Q: What is the target?

A: It is CusF, a copper and silver efflux protein from Gammaproteobacteria.

Q: The target sequence, possibly a single domain, is: MVKTSSLAAWGLGLWLAAGTVWAGDAGQALSEGEIRRIDADSQRITLRHGPIENLGMAPMTMRFTLVDGASLEGLAVGDLVRFRAEQRDGAYVVSELQRAD

The starting design, an 84-residue minibinder, is: QDFFDYFRGLLEEILEELEGRGYDYHSDDFIETIREAAEFSNSRQDLEAFVQNFEEMLEDEDDPELVEIMREFIEALRRLLRAA

Folding the sequences together gives this model.
Amino acid sequence: MVKTSSLAAWGLGLWLAAGTVWAGDAGQALSEGEIRRIDADSQRITLRHGPIENLGMAPMTMRFTLVDGASLEGLAVGDLVRFRAEQRDGAYVVSELQRAD
Amino acid sequence: QDFFDYFRGLLEEILEELEGRGYDYHSDDFIETIREAAEFSNSRQDLEAFVQNFEEMLEDEDDPELVEIMREFIEALRRLLRAA
């Protein structure tokens, strides 16, 4: 079997580093998505998002909890947004959120 | 690799079942999410996020047949994830 962990047969640790790549490289890059649902009472938002590079996550429609002062003000279902997603304590959160004009 | 192929096969199977039942209203997001997962998932984290997210999407679904189908599907996926 070809080494699917790239070129290095040593790569058991390297495929684990895929998460490290997203943490070190794309930590400031914003992701893009479309608002599919807003749950203001619980401060959650459902985004149909493209790739989230800092998490190594593929495109998906997914619900996030807003944290760190990220605001729903001025946003509506159907809006295109740029956002920063993180994983904290096993939960997916959005710490920055802005309309993509 | 075999795990992702098997998981993709399950996703394609549920896509066929939903389409065969004519779901396109609330399932636009469901079908698109399943198609996205089948095409783009490349890690266990993606699959775990998919399953968690799908359960949350079902909380707001009011079509009981769709909810039943998707809960059974999610349970199959969770068993697969635990077995891998």

Where do they meet?

A: The binder's second and third helices lie against target strands bearing R36, R37, R48 and M60 through R63, and the adjoining loop with A58 and P59. All structures and binding effects described here are computed, not measured.

Q: What does changing the binder's D to G at position 60 do?

A: The edit is expected to reduce affinity. On helix 3, D60 forms a salt bridge with the target's R37, though it also lies near the target's like-charged D39. The variant has no reliable pose, but losing that bridge and loosening the helix are plausible costs.

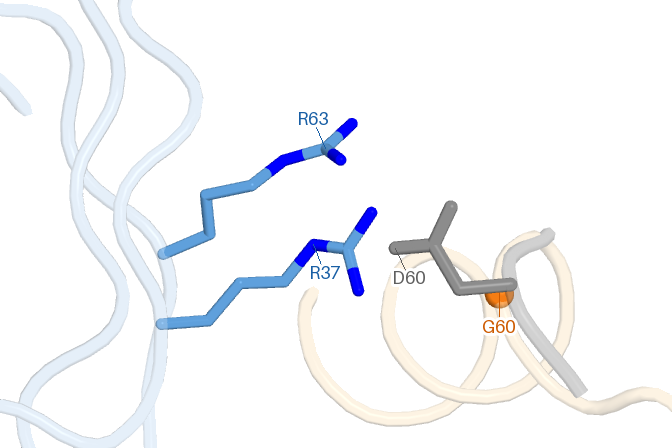
D to G at position 60, overlaid on the earlier pose near R37 and R63, with the old side chain gray, the new orange and target residues blue. These views use one predicted model apiece and draw its polar contacts as dashes; a bond that most other predictions lack is treated as absent in the text.

Q: What about S to P at position 41, in a binder loop?

A: This design is expected to be a weaker binder. S41 only grazes the target's A58, and the proline variant cannot be placed confidently. Proline's rigid backbone may distort the loop.

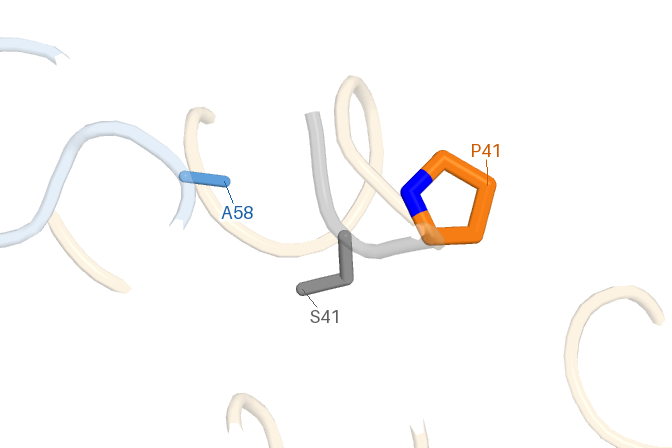
S to P at position 41, overlaid on the earlier pose beside the target's A58.

Q: And S to Y at position 41?

A: Tyrosine is predicted to be harmful. Its pose is uncertain, but a large ring may not fit where serine just brushes the target's A58.

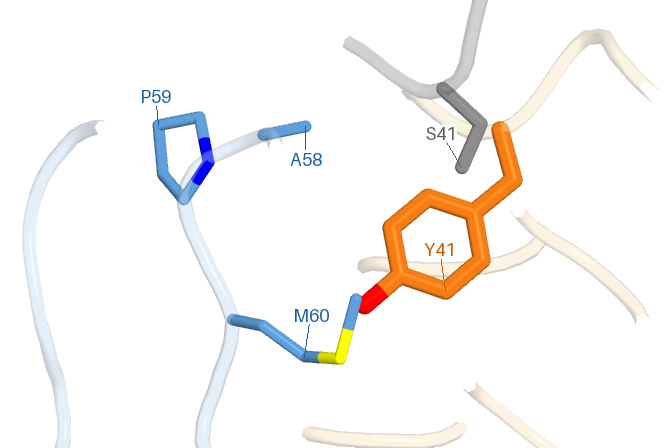
S to Y at position 41, with the target's A58, P59 and M60.

Q: How does E to K at position 56, on helix 3, fare?

A: It is predicted to destabilize the complex. E56 lightly touches the target's R63. No dependable pose emerges for lysine, whose positive charge may repel that arginine.

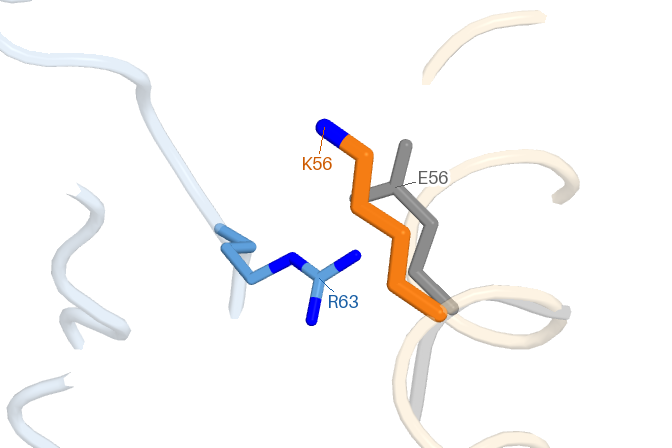
E to K at position 56, overlaid on the earlier pose beside the target's R63.

Q: What happens with S to A at position 41?

A: Alanine is expected to enhance affinity, and this design becomes the current lead. Like serine, it only skims the target's A58, while the binder's A49 loses its packing against the target's M60. The contacts do not explain the gain, though the position seems to suit a small residue.

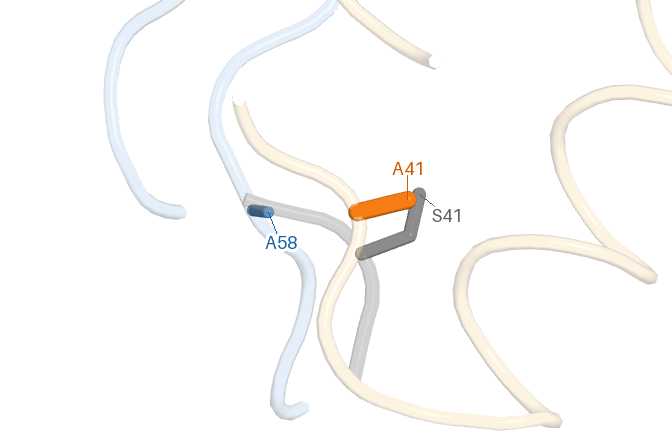
S to A at position 41, with the target's A58.

Q: What does E to M at position 36, on helix 2, do?

A: It is predicted to be harmless, with about the same affinity, and is not kept. E36 forms a salt bridge with the target's R48, hydrogen bonds to T61 and rests against M60. Methionine instead packs against those three and P59, and the binder's A49 gains contact with the target's M62. Packing may offset the lost polar bonds in this design.

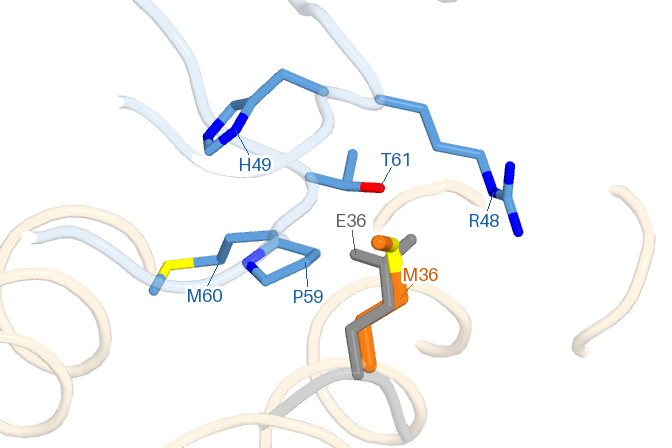
E to M at position 36, with the target's R48, H49, P59, M60 and T61.

Q: What about D to T at position 29, also on helix 2?

A: A much weaker binder is expected. D29 lies against the target's R36 and T61 and pairs its charge with R36. The variant's placement is unreliable, but neutral threonine cannot supply that salt bridge.

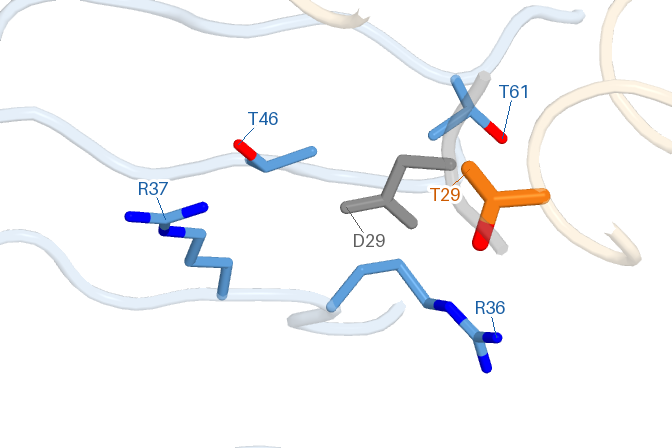
D to T at position 29, with the target's R36, R37, T46 and T61.

Q: And F to M at position 40, on the same helix?

A: The edit is predicted to destabilize the complex greatly. F40 rests on the target's P59, and aromatic rings stack well against proline. Methionine gives no trustworthy pose, suggesting that hydrophobicity alone is not enough.

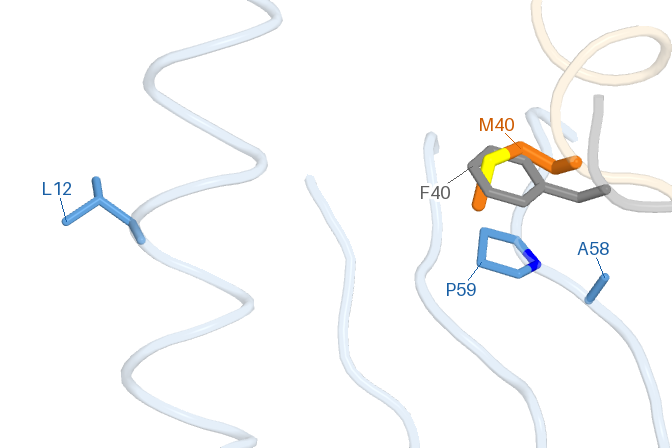
F to M at position 40, with the target's L12, A58 and P59.

Q: How does D to V at position 46, on helix 3, fare?

A: It is expected to reduce affinity sharply. D46 hydrogen bonds to the backbone of the target's A58. Valine's side chain cannot do so, a likely cost, although the variant's pose is unresolved.

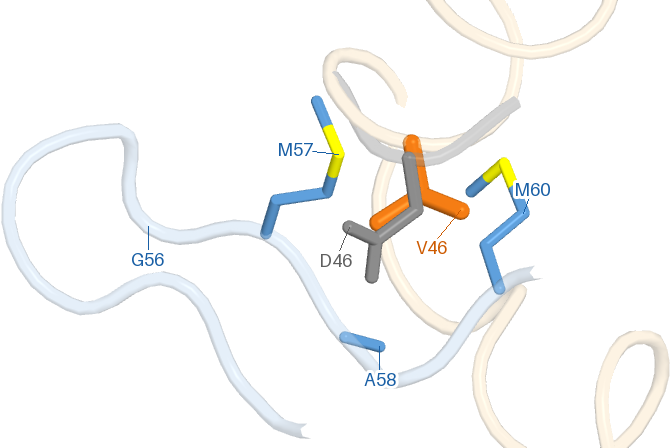
D to V at position 46, overlaid on the earlier pose near the target's G56, M57, A58 and M60.

Q: What does E to S at position 56 do?

A: Serine is predicted to stabilize the complex, and joins A41 in the current lead. In the preceding lead, E56 hydrogen bonds to the target's R63 through its own backbone. Serine keeps that bond and adds one from its side chain, so a short hydroxyl may fit better than either long, charged residue.

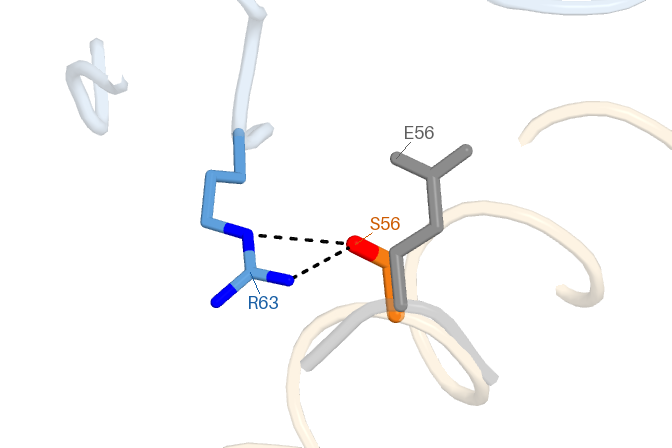
E to S at position 56, with the target's R63.

Q: What about F to N at position 40?

A: This is predicted to be very harmful. Asparagine still touches the target's P59, but the binder's D29 loses contact with the target's T61. Like methionine, it lacks the broad aromatic face that P59 appears to favor.

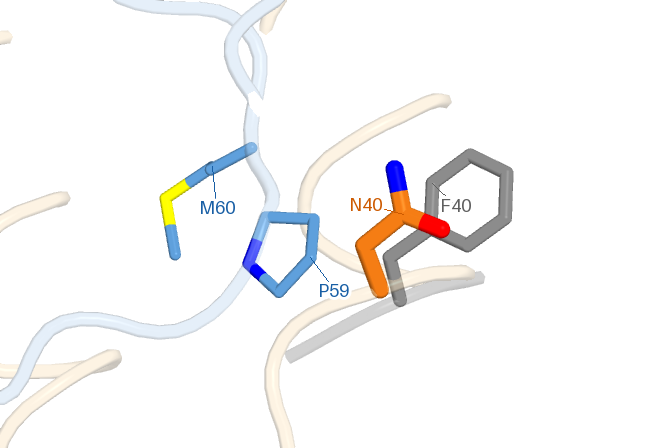
F to N at position 40 near the target's P59 and M60, with the old binder overlaid on the new pose.

Q: And L to I at position 10, on helix 1?

A: The design is expected to be a stronger binder and becomes the current lead. Neither residue touches the target consistently, but the binder's M57 now packs against the target's T61. The effect is presumably indirect, perhaps a shift in how the helices sit together.

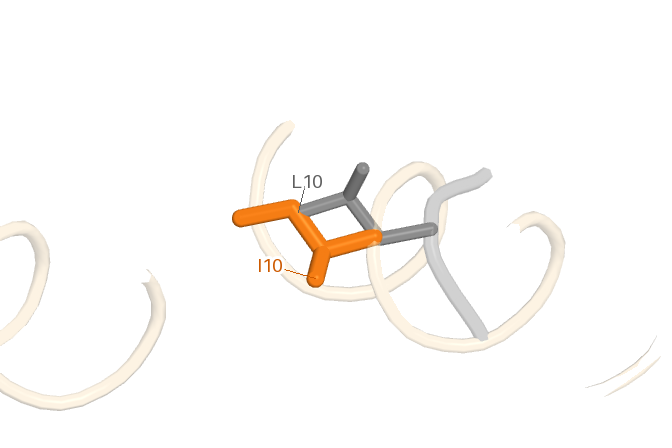
L to I at position 10, with no target residue near enough to draw.

Q: What happens with T to A at position 33, on helix 2?

A: A large reduction in affinity is expected. T33 packs against the target's T61 and hydrogen bonds to its backbone, whereas alanine hardly reaches it. The binder's E36 also loses its salt bridge to the target's R48, and the binder's D46 lets go of the target's A58. Threonine may hold the wider interface in register.

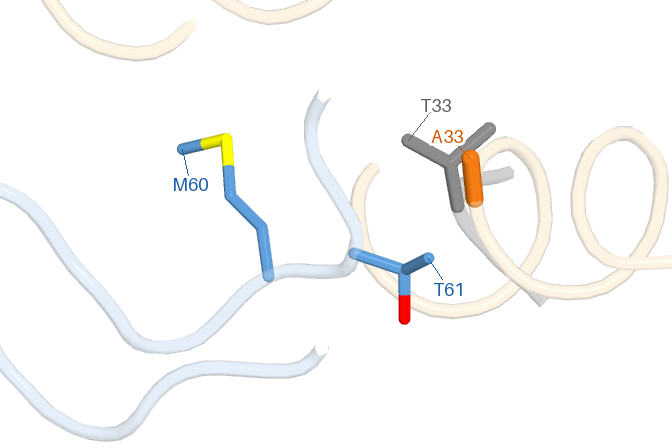
T to A at position 33, with the target's M60 and T61.

Q: How about D to S at position 46?

A: Serine is predicted to destabilize the complex severely. It hydrogen bonds to the target's backbone at both G56 and A58, but lacks aspartate's packing against A58. The binder's E36, F40 and F50 also lose packing against the target's T61, P59 and M60, respectively. Together with valine, this suggests that aspartate's particular reach and charge matter.

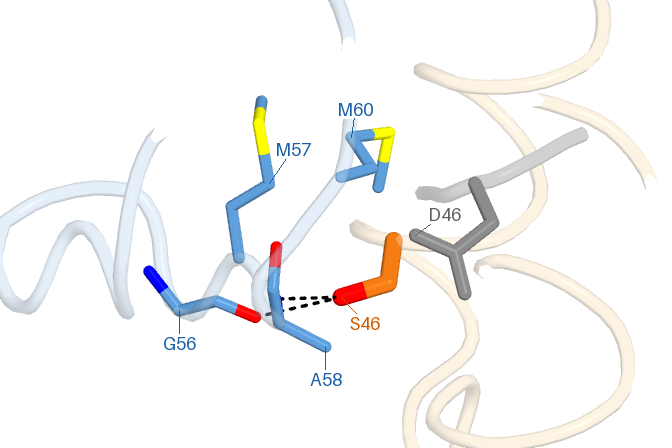
D to S at position 46, with the target's G56, M57, A58 and M60.

Q: What does E to M at position 36 do in the current lead?

A: Here it is predicted to be very harmful. Methionine again trades the polar bonds to the target's R48 and T61 for packing. This time, the binder's D29 loses contact with the target's T61, T33 loses its hydrogen bond there, and F50 leaves the target's M60. With S56 and I10 present, the interface seems to depend more on the glutamate, so tolerance in one design need not transfer to another.

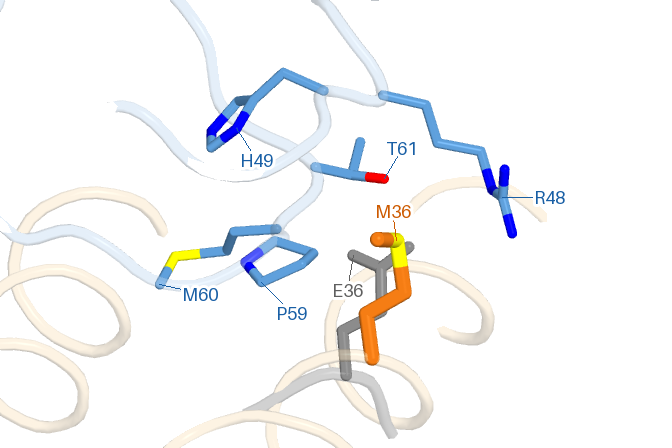
E to M at position 36 in the current lead, with the target's R48, H49, P59, M60 and T61.

Q: And D to N at position 28, on helix 2?

A: This design is expected to be a far weaker binder. D28 only grazes the target's R36, and asparagine makes no lasting contact. The binder's D46 and M57 lose packing against the target's A58 and T61, and its D60 loses the bridge to the target's R37. The negative charge may help orient the binder on this arginine-rich surface.

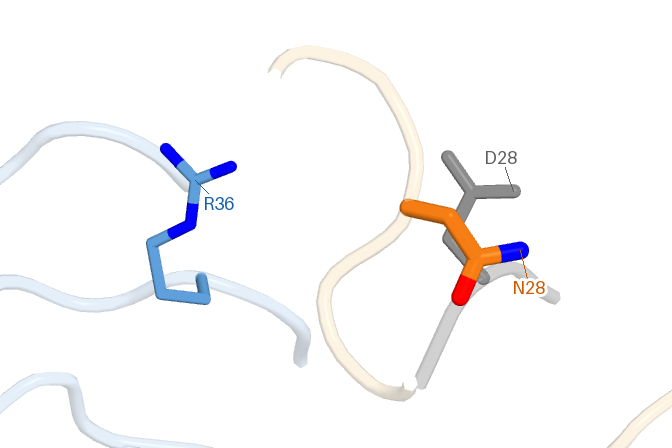
D to N at position 28, with the target's R36.

Q: What about Q to Y at position 52, on helix 3?

A: Tyrosine is expected to reduce affinity. Q52 hydrogen bonds to the backbone of the target's G90 and lies against Y92. The ring packs against the target's M62, A91 and Y92 but forfeits that bond, and the binder's D46, F50 and M57 lose packing. Its bulk may nudge the helix out of place.

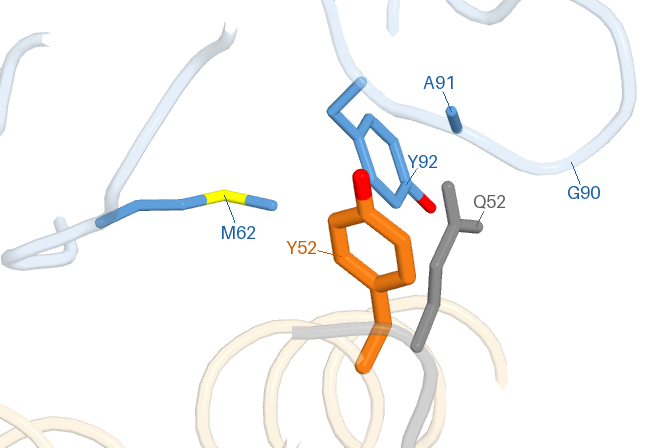
Q to Y at position 52, with the target's M62, G90, A91 and Y92.

Q: Which design is best overall?

A: It is the one carrying S to A at position 41, E to S at position 56 and L to I at position 10. It is expected to be a much stronger binder than the start, and its interface is modelled with confidence.

Its sequence is: QDFFDYFRGILEEILEELEGRGYDYHSDDFIETIREAAEFANSRQDLEAFVQNFESMLEDEDDPELVEIMREFIEALRRLLRAA

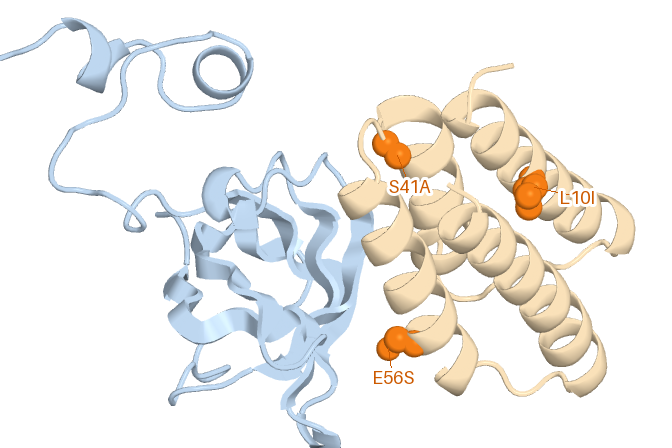
The whole final complex, with the target pale blue, the binder pale orange and side chains that differ from the start as orange spheres.

Q: What does this target want from a binder?

A: The predictions favor acidic side chains facing its arginines: the binder's D28 and D29 near R36, E36 at R48, and D60 at R37 and R63. They favor well-placed hydrogen bonds, with the binder's T33 and N53 reaching the target's T61 backbone, D46 reaching A58, Q52 reaching G90 and S56 reaching R63. Nonpolar packing comes from the binder's aromatic F40 on the target's P59, supported by F50 on M60 and M57 on T61, though those two are never edited. Small alanine suits binder position 41, and isoleucine suits position 10, away from the interface.

The predictions disfavor neutralizing those acids, replacing the ring at 40, or giving up threonine at 33 or aspartate at 46. They also weigh against lysine at 56, proline or bulk at 41, and trading the hydrogen bond at 52 for a large ring.